The target is the HTH-type transcriptional activator hxlR from Bacteroidales.

Target sequence: MNSLQLQENLKKYTRIEDCPIRNVLSRFSSKWAMLILCVLSENEATRFNTIGKAIPDISPKVLTETLKNLETDGLVRRKLYAEIPPRVEYSLTELGQSLIPILNNLISWAMDNSAYISKRKKKKSDIH

Starting nanobody binder, numbered sequentially along the chain: EVQLVESGGGLVQAGGSLRLSCVASGIDGNILGMAWYRQPPGNERDWVATIFLQITKYADSVKGRFTVSRDNAKNTLYLQMNSLEPEDTATYYCWDLFRKIWGQGTLVTVSS

Modelled complex:
């Protein structure tokens, strides 16, 4: 492989959609993903039912699918403990933990602007 | 079941201070996002303060006078209220933003 061919291969794989910054936003664009990340950021290891009780409006189907997607994307770790009965716990990976300061900044911005945004939509904000 | 119980209300003179507490019982894990609201007599509930993760926000009417905080070891939310005014007279409620539950309230009366 010559130097020109290597540069073309690297250019092929360094596309905008592979940018970690853009991909971070796409990984938690749903409200359910953001809420789950918040729950896991405040607890070291959390069971499925505990997450569901913290977000009472999430359905078990949506919770299952969202946790699976976050695990596949490397933000959440699922651990099975071979006990009787079996115990399953969820936690943030190192990558997931590193996302939390960014999420906090976005939440703070949302809180600062919620009255303005609610006024334009003429409906109540979920956060005050 | 999860319950929020406020305490620390009472009668206080203008210029005085009170600390309200909101104890969360029956929760599995830490309190995540919590807020204080107040309902003056004959009026609607008004937002006072929010603590969400590491973020605190305040209504303009209480900025610099009130401080919201939490103690995760005790699952307790606090509202430190300083330089109280008669307009602060209300029933104060805590609200869990994630679990969407209200406390039962604690009455604060500020006399002139």
């Amino acid at each position: 492989m010559n130097s020109l061919q290597l540069q073309e291969n690297l250019k092929k794989y360094t596309r905008i959609e592979d940018c970690p910054i853009r991909n971070v936003l796409s990984r938690f664009s749903s409200k359910w993903a953001m809420l789950i990340l918040c729950v896991l950021s405040e607890n070291e290891a959390t069971r499925f039912n505990t997450i569901g009780k913290a977000i009472p409006d999430i359905s078990p189907k949506v919770l299952t699918e969202t946790l699976k997607n976050l695990e596949t994307d490397g933000l959440v770790r699922r651990k099975l403990y071979a006990e009787i009965p079996p115990r399953v716990e969820y936690s943030l990976t190192e990558l997931g933990q590193s996302l939390i300061p960014i999420l906090n900044n976005l939440i703070s911005w949302a809180m600062d602007n919620s009255a303005y945004i609610s006024k334009r939509k003429k409906k109540k904000s979920d956060i005050h | 079941e999860v319950q929020l119980v406020e305490s620390g209300g009472g009668l206080v003179q203008a210029g005085g201070s009170l600390r309200l507490s909101c104890v969360a019982s029956g929760i599995d894990g830490n309190i995540l996002g919590m807020a204080w609201y107040r309902q003056p007599p004959g009026n609607e509930r008004d937002w006072v303060a929010t603590i969400f993760l590491q973020i605190t926000k305040y209504a303009d009417s209480v900025k610099g006078r009130f401080t919201v905080s939490r103690d995760n070891a005790k699952n307790t939310l606090y509202l430190q209220m300083n330089s109280l005014e008669p307009e602060d007279t209300a029933t104060y409620y805590c609200w869990d933003l994630f679990r969407k539950i209200w406390g039962q309230g604690t009455l604060v009366t500020v006399s002139s």

All structures and effects on binding here are computed, and none has been measured.

Is the binder carrying p.Asp28Tyr and p.Thr50Asn predicted to bind more tightly than the starting design?

No, predicted binding is weaker, so the starting design remains the current lead. Its Asp28, in CDR1, hydrogen-bonds to target Thr50, while its own Thr50, in CDR2, grazes target Met111. The mutant cannot be placed reliably. A bulky tyrosine may disrupt the polar contact, but the two effects cannot be separated.

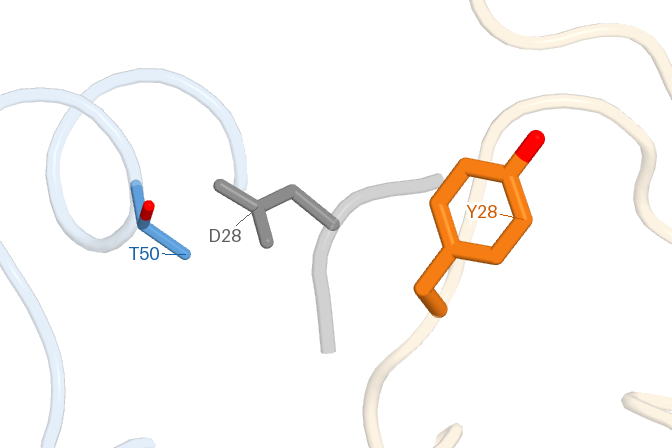
p.Asp28Tyr is overlaid on the earlier pose near target Thr50, with the old side chain gray, the new one orange and target residues blue. In every panel, a dashed line is a polar contact in that particular model; a bond that most other predictions lack is treated as absent in the text.

Do p.Phe52Leu and p.Lys57Ile improve recognition of the target?

No, modelled recognition worsens sharply. In the lead's CDR2, Phe52 rests against target Cys38, Ile107 and Met111, while Lys57 hydrogen-bonds to target Ser108 and forms a salt bridge with Asp112. No dependable pose emerges, plausibly because an aromatic ring and a complementary charge disappear together.

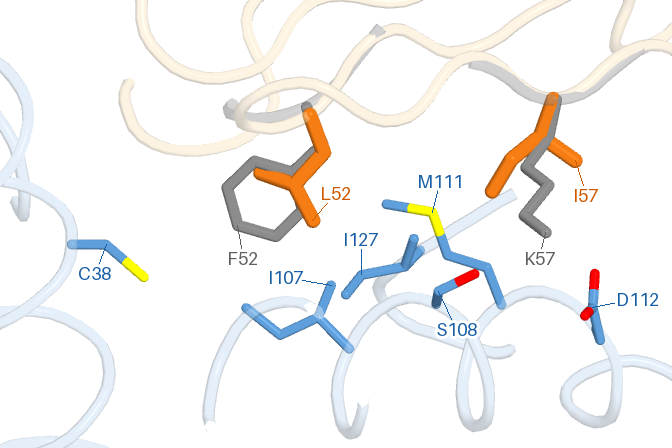
p.Phe52Leu and p.Lys57Ile are overlaid on the earlier pose beside target Cys38, Ile107, Ser108, Met111 and Asp112.

Is p.Ile55Pro likely to hurt the interaction?

Yes, it is predicted to hurt badly. The binder's Ile55, in CDR2, nestles against Asn104, Ile107, Ser108 and Met111 on a target helix. Proline offers less reach and constrains the backbone, either of which could explain why the mutant finds no convincing placement.

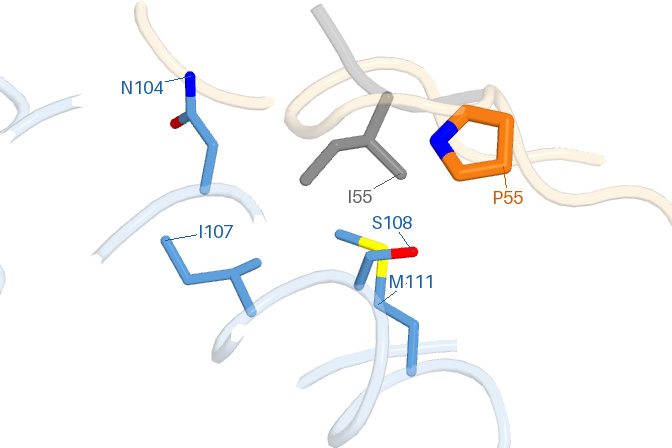
p.Ile55Pro is superimposed on the earlier pose at target Asn104, Ile107, Ser108 and Met111.

What happens to binding if we go with p.Lys57Leu and p.Phe98Met?

Predicted binding is roughly unchanged, and neither mutation is kept. Binder Leu57 still touches target Met111 but gives up lysine's hydrogen bond and salt bridge. In CDR3, Met98 keeps target Leu35 and trades Cys38 and Val39 for the target's Ile55, while binder Asn30 gains target Val39. Gains and losses may cancel.

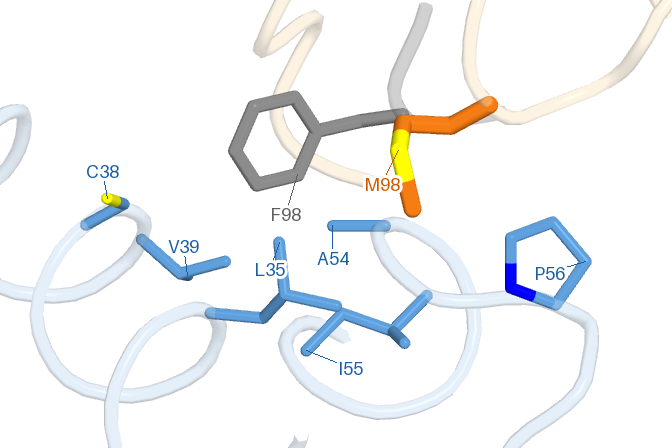
p.Phe98Met is shown with target Leu35, Cys38, Val39 and Ile55.

Does the mutant with p.Ile55Ser and p.Leu97Asn bind more tightly than the current lead?

No, computed binding is far weaker, and the pose is uncertain. Small, polar serine probably cannot replace the binder's Ile55 against the target helix. Binder Leu97, in CDR3, has no lasting target contact, though its replacement may also contribute.

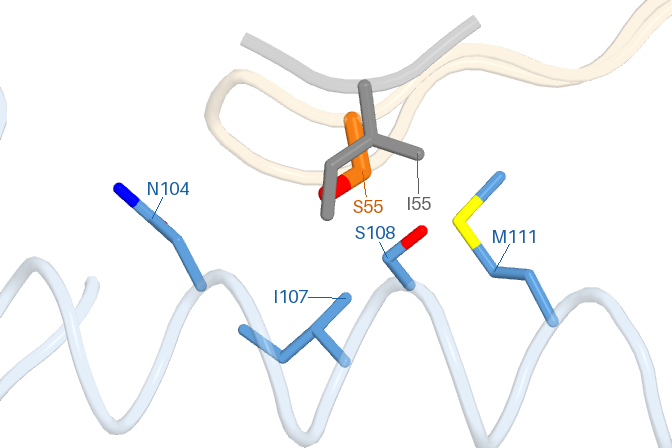
p.Ile55Ser appears beside target Asn104, Ile107, Ser108 and Met111.

Does p.Ile55Leu confer improved recognition?

No, predicted recognition worsens. Leucine retains target Asn104 and Ile107 but loses Ser108 and Met111. It matches isoleucine in size while branching farther from the backbone, so shape seems to matter here as well as hydrophobicity.

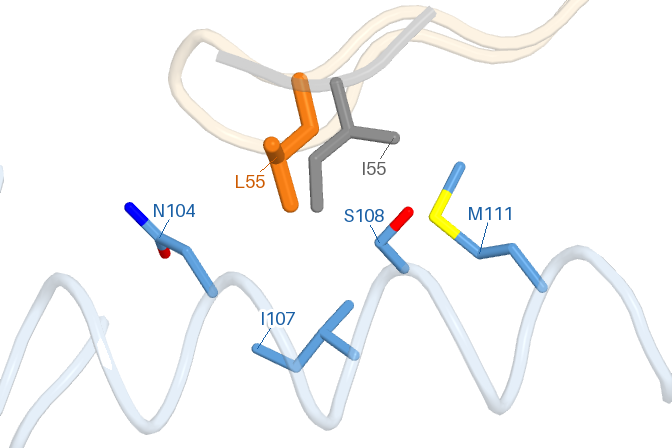
p.Ile55Leu is drawn with target Asn104, Ile107, Ser108 and Met111.

Could p.Leu97Asn on its own hurt the interaction?

Yes, it is expected to hurt, and the mutant has no trustworthy pose. Contacts do not explain this, since binder Leu97 makes no stable ones with the target. The drop is smaller than with p.Ile55Ser included, suggesting that the serine does additional harm.

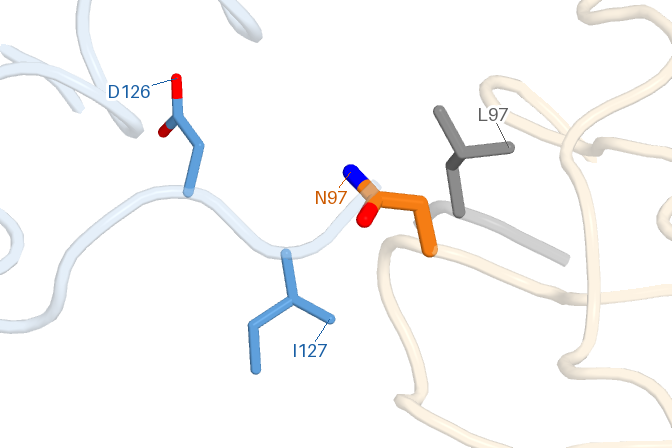
p.Leu97Asn is shown with target Asp126 and Ile127.

What happens with p.Arg99His and p.Lys100Thr?

Modelled binding gets weaker. In CDR3, His99 exchanges arginine's contact with target Ala54 for one with Pro56 and a hydrogen bond to the Lys53 backbone. Binder Thr100 loses lysine's salt bridge to target Asp57, which may outweigh those gains.

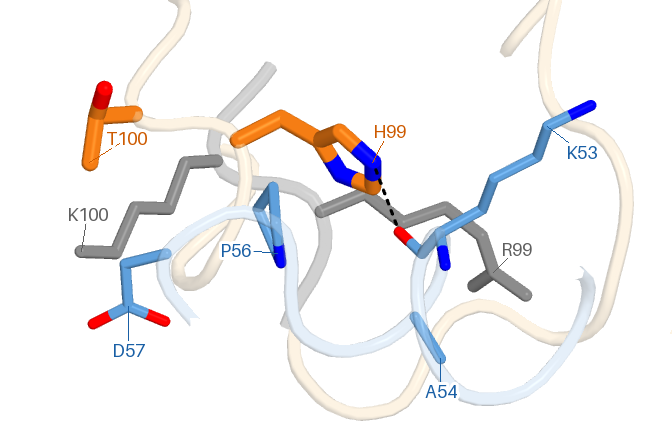
p.Arg99His and p.Lys100Thr appear with target Lys53, Ala54, Pro56 and Asp57.

Do p.Asp28Ser and p.Lys57Val give tighter binding than the current lead?

No, predicted binding is much weaker, with no well-defined pose. The mutations remove charged side chains that engage target Thr50, Ser108 and Asp112. An earlier mutant loses binder Lys57 at no net cost, so the missing salt bridge is probably not the whole explanation.

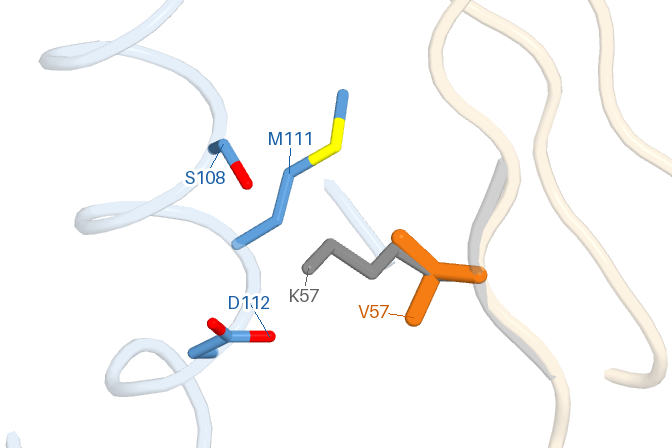
p.Lys57Val is overlaid on the earlier pose near target Ser108, Met111 and Asp112.

Is recognition improved by p.Asp28Lys and p.Ile55Ser?

No, computed recognition is far worse, and the binder's placement is unresolved. One mutation reverses the charge beside target Thr50, and the other strips hydrophobic bulk from beside target Ile107 and Met111. Both Ser55 mutants fare very poorly, which casts suspicion on serine without clearing lysine.

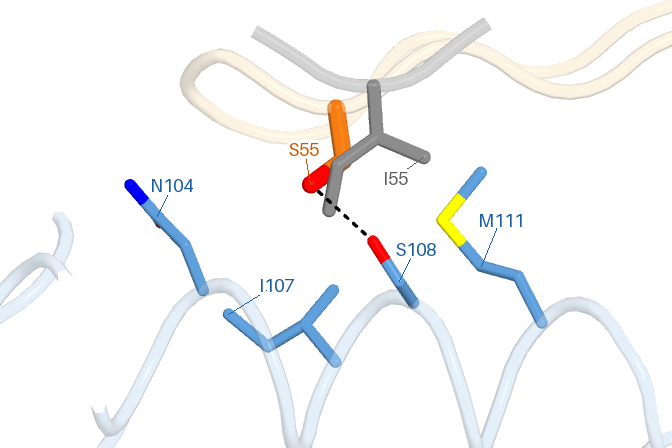
p.Ile55Ser is pictured with target Asn104, Ile107, Ser108 and Met111.

Is p.Asn30Pro likely to hurt the interaction?

No, it is predicted to help, and this mutant becomes the current lead. In CDR1, Asn30 hydrogen-bonds to the backbone of target Glu42 and, through its own backbone, to target Asn43. Proline instead lies against target Thr50 and Ala54. That packing, or a stiffer loop, may more than repay the lost bonds.

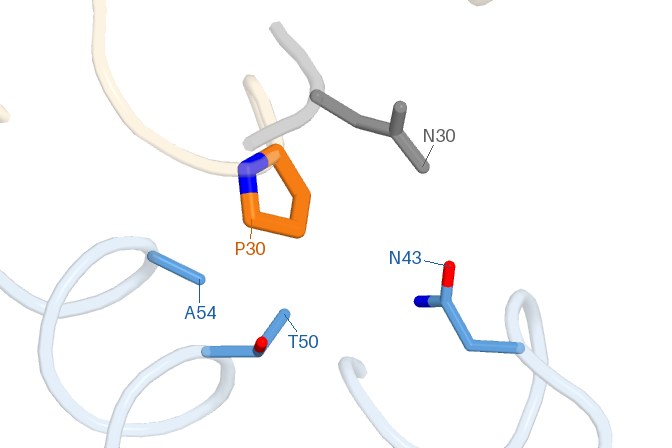
p.Asn30Pro is shown near target Asn43, Thr50 and Ala54, with the old binder laid onto the new pose.

What happens if we add p.Ile55Val and p.Phe98Met?

Predicted binding improves, and both join Pro30 in the current lead. Valine, branched like isoleucine, preserves the same helix contacts. Binder Phe98 touches only target Leu35 in the preceding lead, whereas flexible methionine also reaches target Ile55. Target Cys38 gains contact with binder Leu32 and loses it with Phe52. Neither mutation can be credited alone.

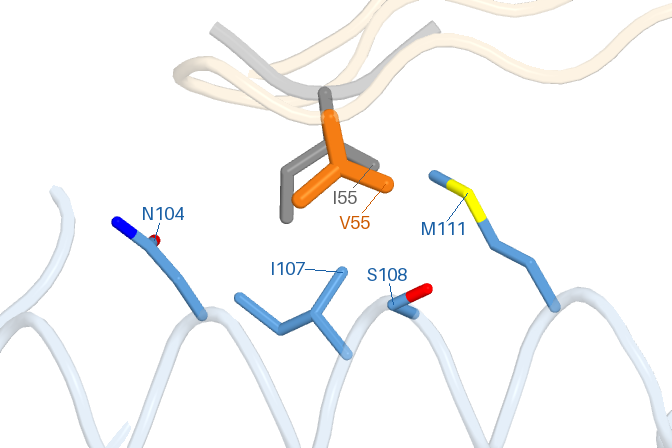
p.Ile55Val appears with target Asn104, Ile107, Ser108 and Met111.

Does the mutant with p.Pro30Thr and p.Val55Ile bind more tightly than the current lead?

Yes, it is modelled to bind more tightly and takes over as lead, retaining Met98. Where proline touches target Asn43, Thr50 and Ala54, threonine leans on Glu42 and hydrogen-bonds to Asn43. The restored binder Ile55 meets the same residues as valine. The new bond, fuller packing or both could account for the gain.

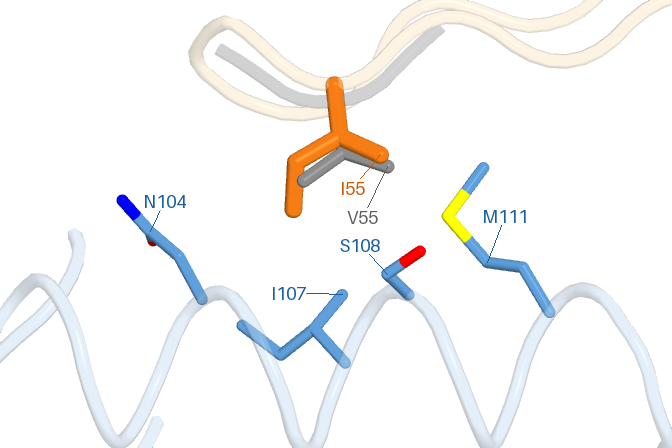
p.Val55Ile is drawn beside target Asn104, Ile107, Ser108 and Met111.

Do p.Ile55Val and p.Leu97Ser improve recognition?

No, predicted recognition worsens. Valine keeps the helix contacts, and serine, like leucine, has no steady partner. Binder Leu53 gains target Ile107, but binder Thr50 and Lys57 lose their packing against target Met111 and Asp112, respectively. Given the p.Leu97Asn result, Leu97 may support the binder's own structure, although valine could share the blame.

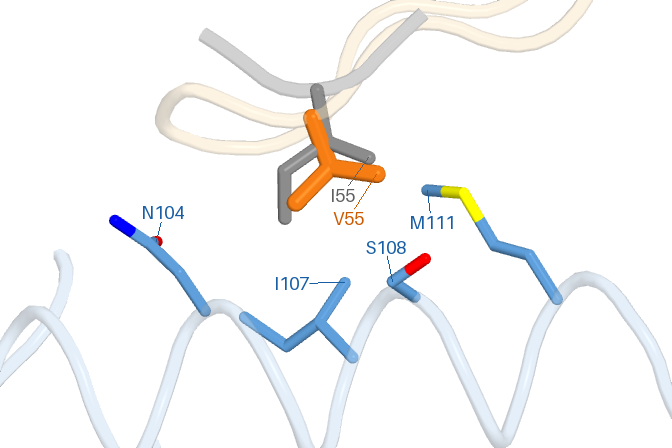
p.Ile55Val is shown among target Asn104, Ile107, Ser108 and Met111.

Are p.Asp28Asn and p.Leu32Val likely to hurt the interaction?

Yes, the expected loss is large. In the current lead, Asp28 forms a salt bridge with target Lys53, whereas neutral asparagine only brushes target Thr50 and Lys53. Also in CDR1, the shorter Val32 keeps target Val39 but loses Cys38. Binder Lys57 stops packing against target Asp112 as well. Lost charge and lost reach may both matter.

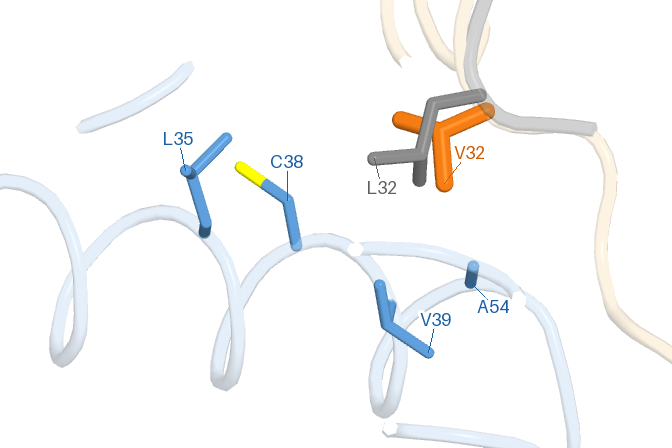
p.Leu32Val appears with target Leu35, Cys38, Val39 and Ala54.

What happens to binding with p.Asp28Glu?

Very little changes in the prediction, so the lead keeps Asp28. Glutamate preserves both the packing and the salt bridge with target Lys53, suggesting that charge matters more here than length.

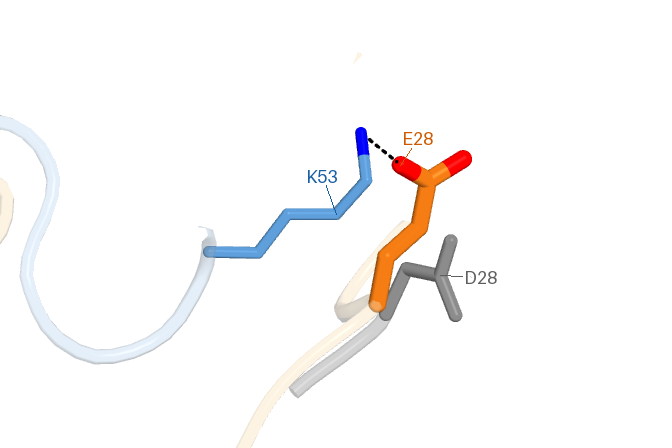
p.Asp28Glu is shown beside target Lys53.

Do p.Phe52Val and p.Leu53Glu give tighter binding than the current lead?

No, computed binding is far weaker. In CDR2, Val52 still touches target Ile107 and Met111. Binder Glu53 keeps leucine's contacts with target Cys38 and Glu42 and adds a hydrogen bond to Ser41, but brings its negative charge close to Glu42. Binder Met98 gains target Pro56, while binder Lys57 loses packing against target Asp112. Repulsion and the missing ring are both plausible causes.

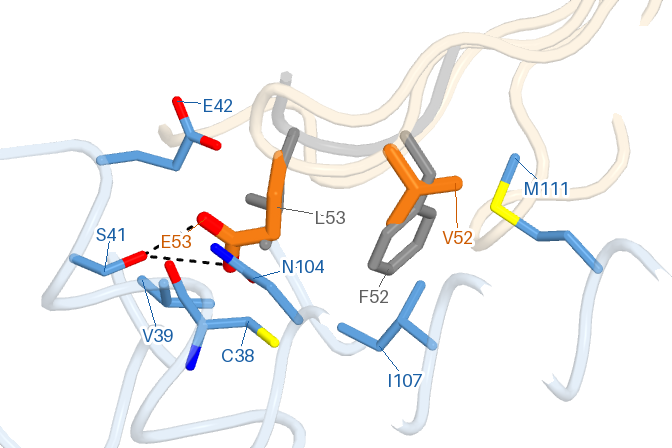
p.Phe52Val and p.Leu53Glu are drawn with target Cys38, Ser41, Glu42, Ile107 and Met111.

Does p.Phe52Ile confer improved recognition?

No, modelled recognition worsens. Isoleucine still meets target Ile107 and Met111, and binder Met98 gains target Pro56, so the contacts alone do not explain the decline. A broad, flat ring may simply fit this surface better.

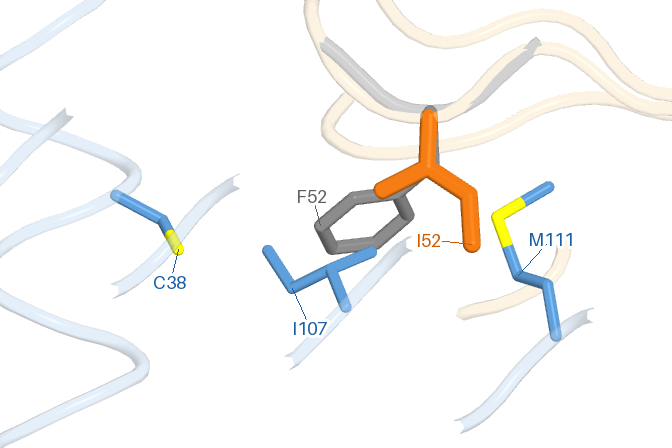
p.Phe52Ile appears with target Cys38, Ile107 and Met111.

Which design comes out best overall?

It is the mutant that differs from the start by p.Asn30Thr and p.Phe98Met. Its predicted binding is far better than the starting design's, with moderate confidence in the modelled interface.

Final sequence: EVQLVESGGGLVQAGGSLRLSCVASGIDGTILGMAWYRQPPGNERDWVATIFLQITKYADSVKGRFTVSRDNAKNTLYLQMNSLEPEDTATYYCWDLMRKIWGQGTLVTVSS

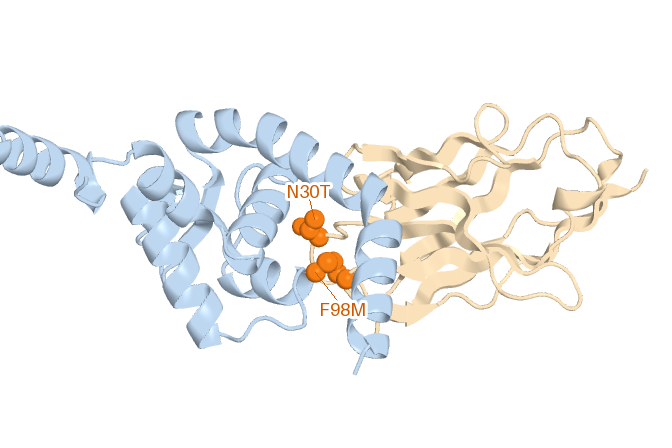
The final complex shows the target in pale blue and the binder in pale orange, with the side chains from p.Asn30Thr and p.Phe98Met as orange spheres.

What does this target want from a binder?

The predictions favor well-shaped hydrophobic side chains against its helices. These are aromatic Phe52 against target Ile107 and Met111, and isoleucine, or possibly valine, at binder position 55 against target Asn104, Ile107, Ser108 and Met111. Binder Leu32 and Leu53 cover the area around target Cys38, and binder Met98 reaches target Leu35 and Ile55.

Around that core, they favor complementary polar groups: an acid at binder position 28 for target Lys53, Thr30 for target Asn43, and Lys57 and framework Arg70 for target Asp112 and Glu42, respectively.

On the binder, they disfavor proline, serine or leucine at 55, smaller aliphatic residues at 52 and polar replacements for Leu97. On the less certain evidence of paired mutations, they also argue against shortening Leu32, placing an acid at 53, or removing the charge of Asp28 or Lys100.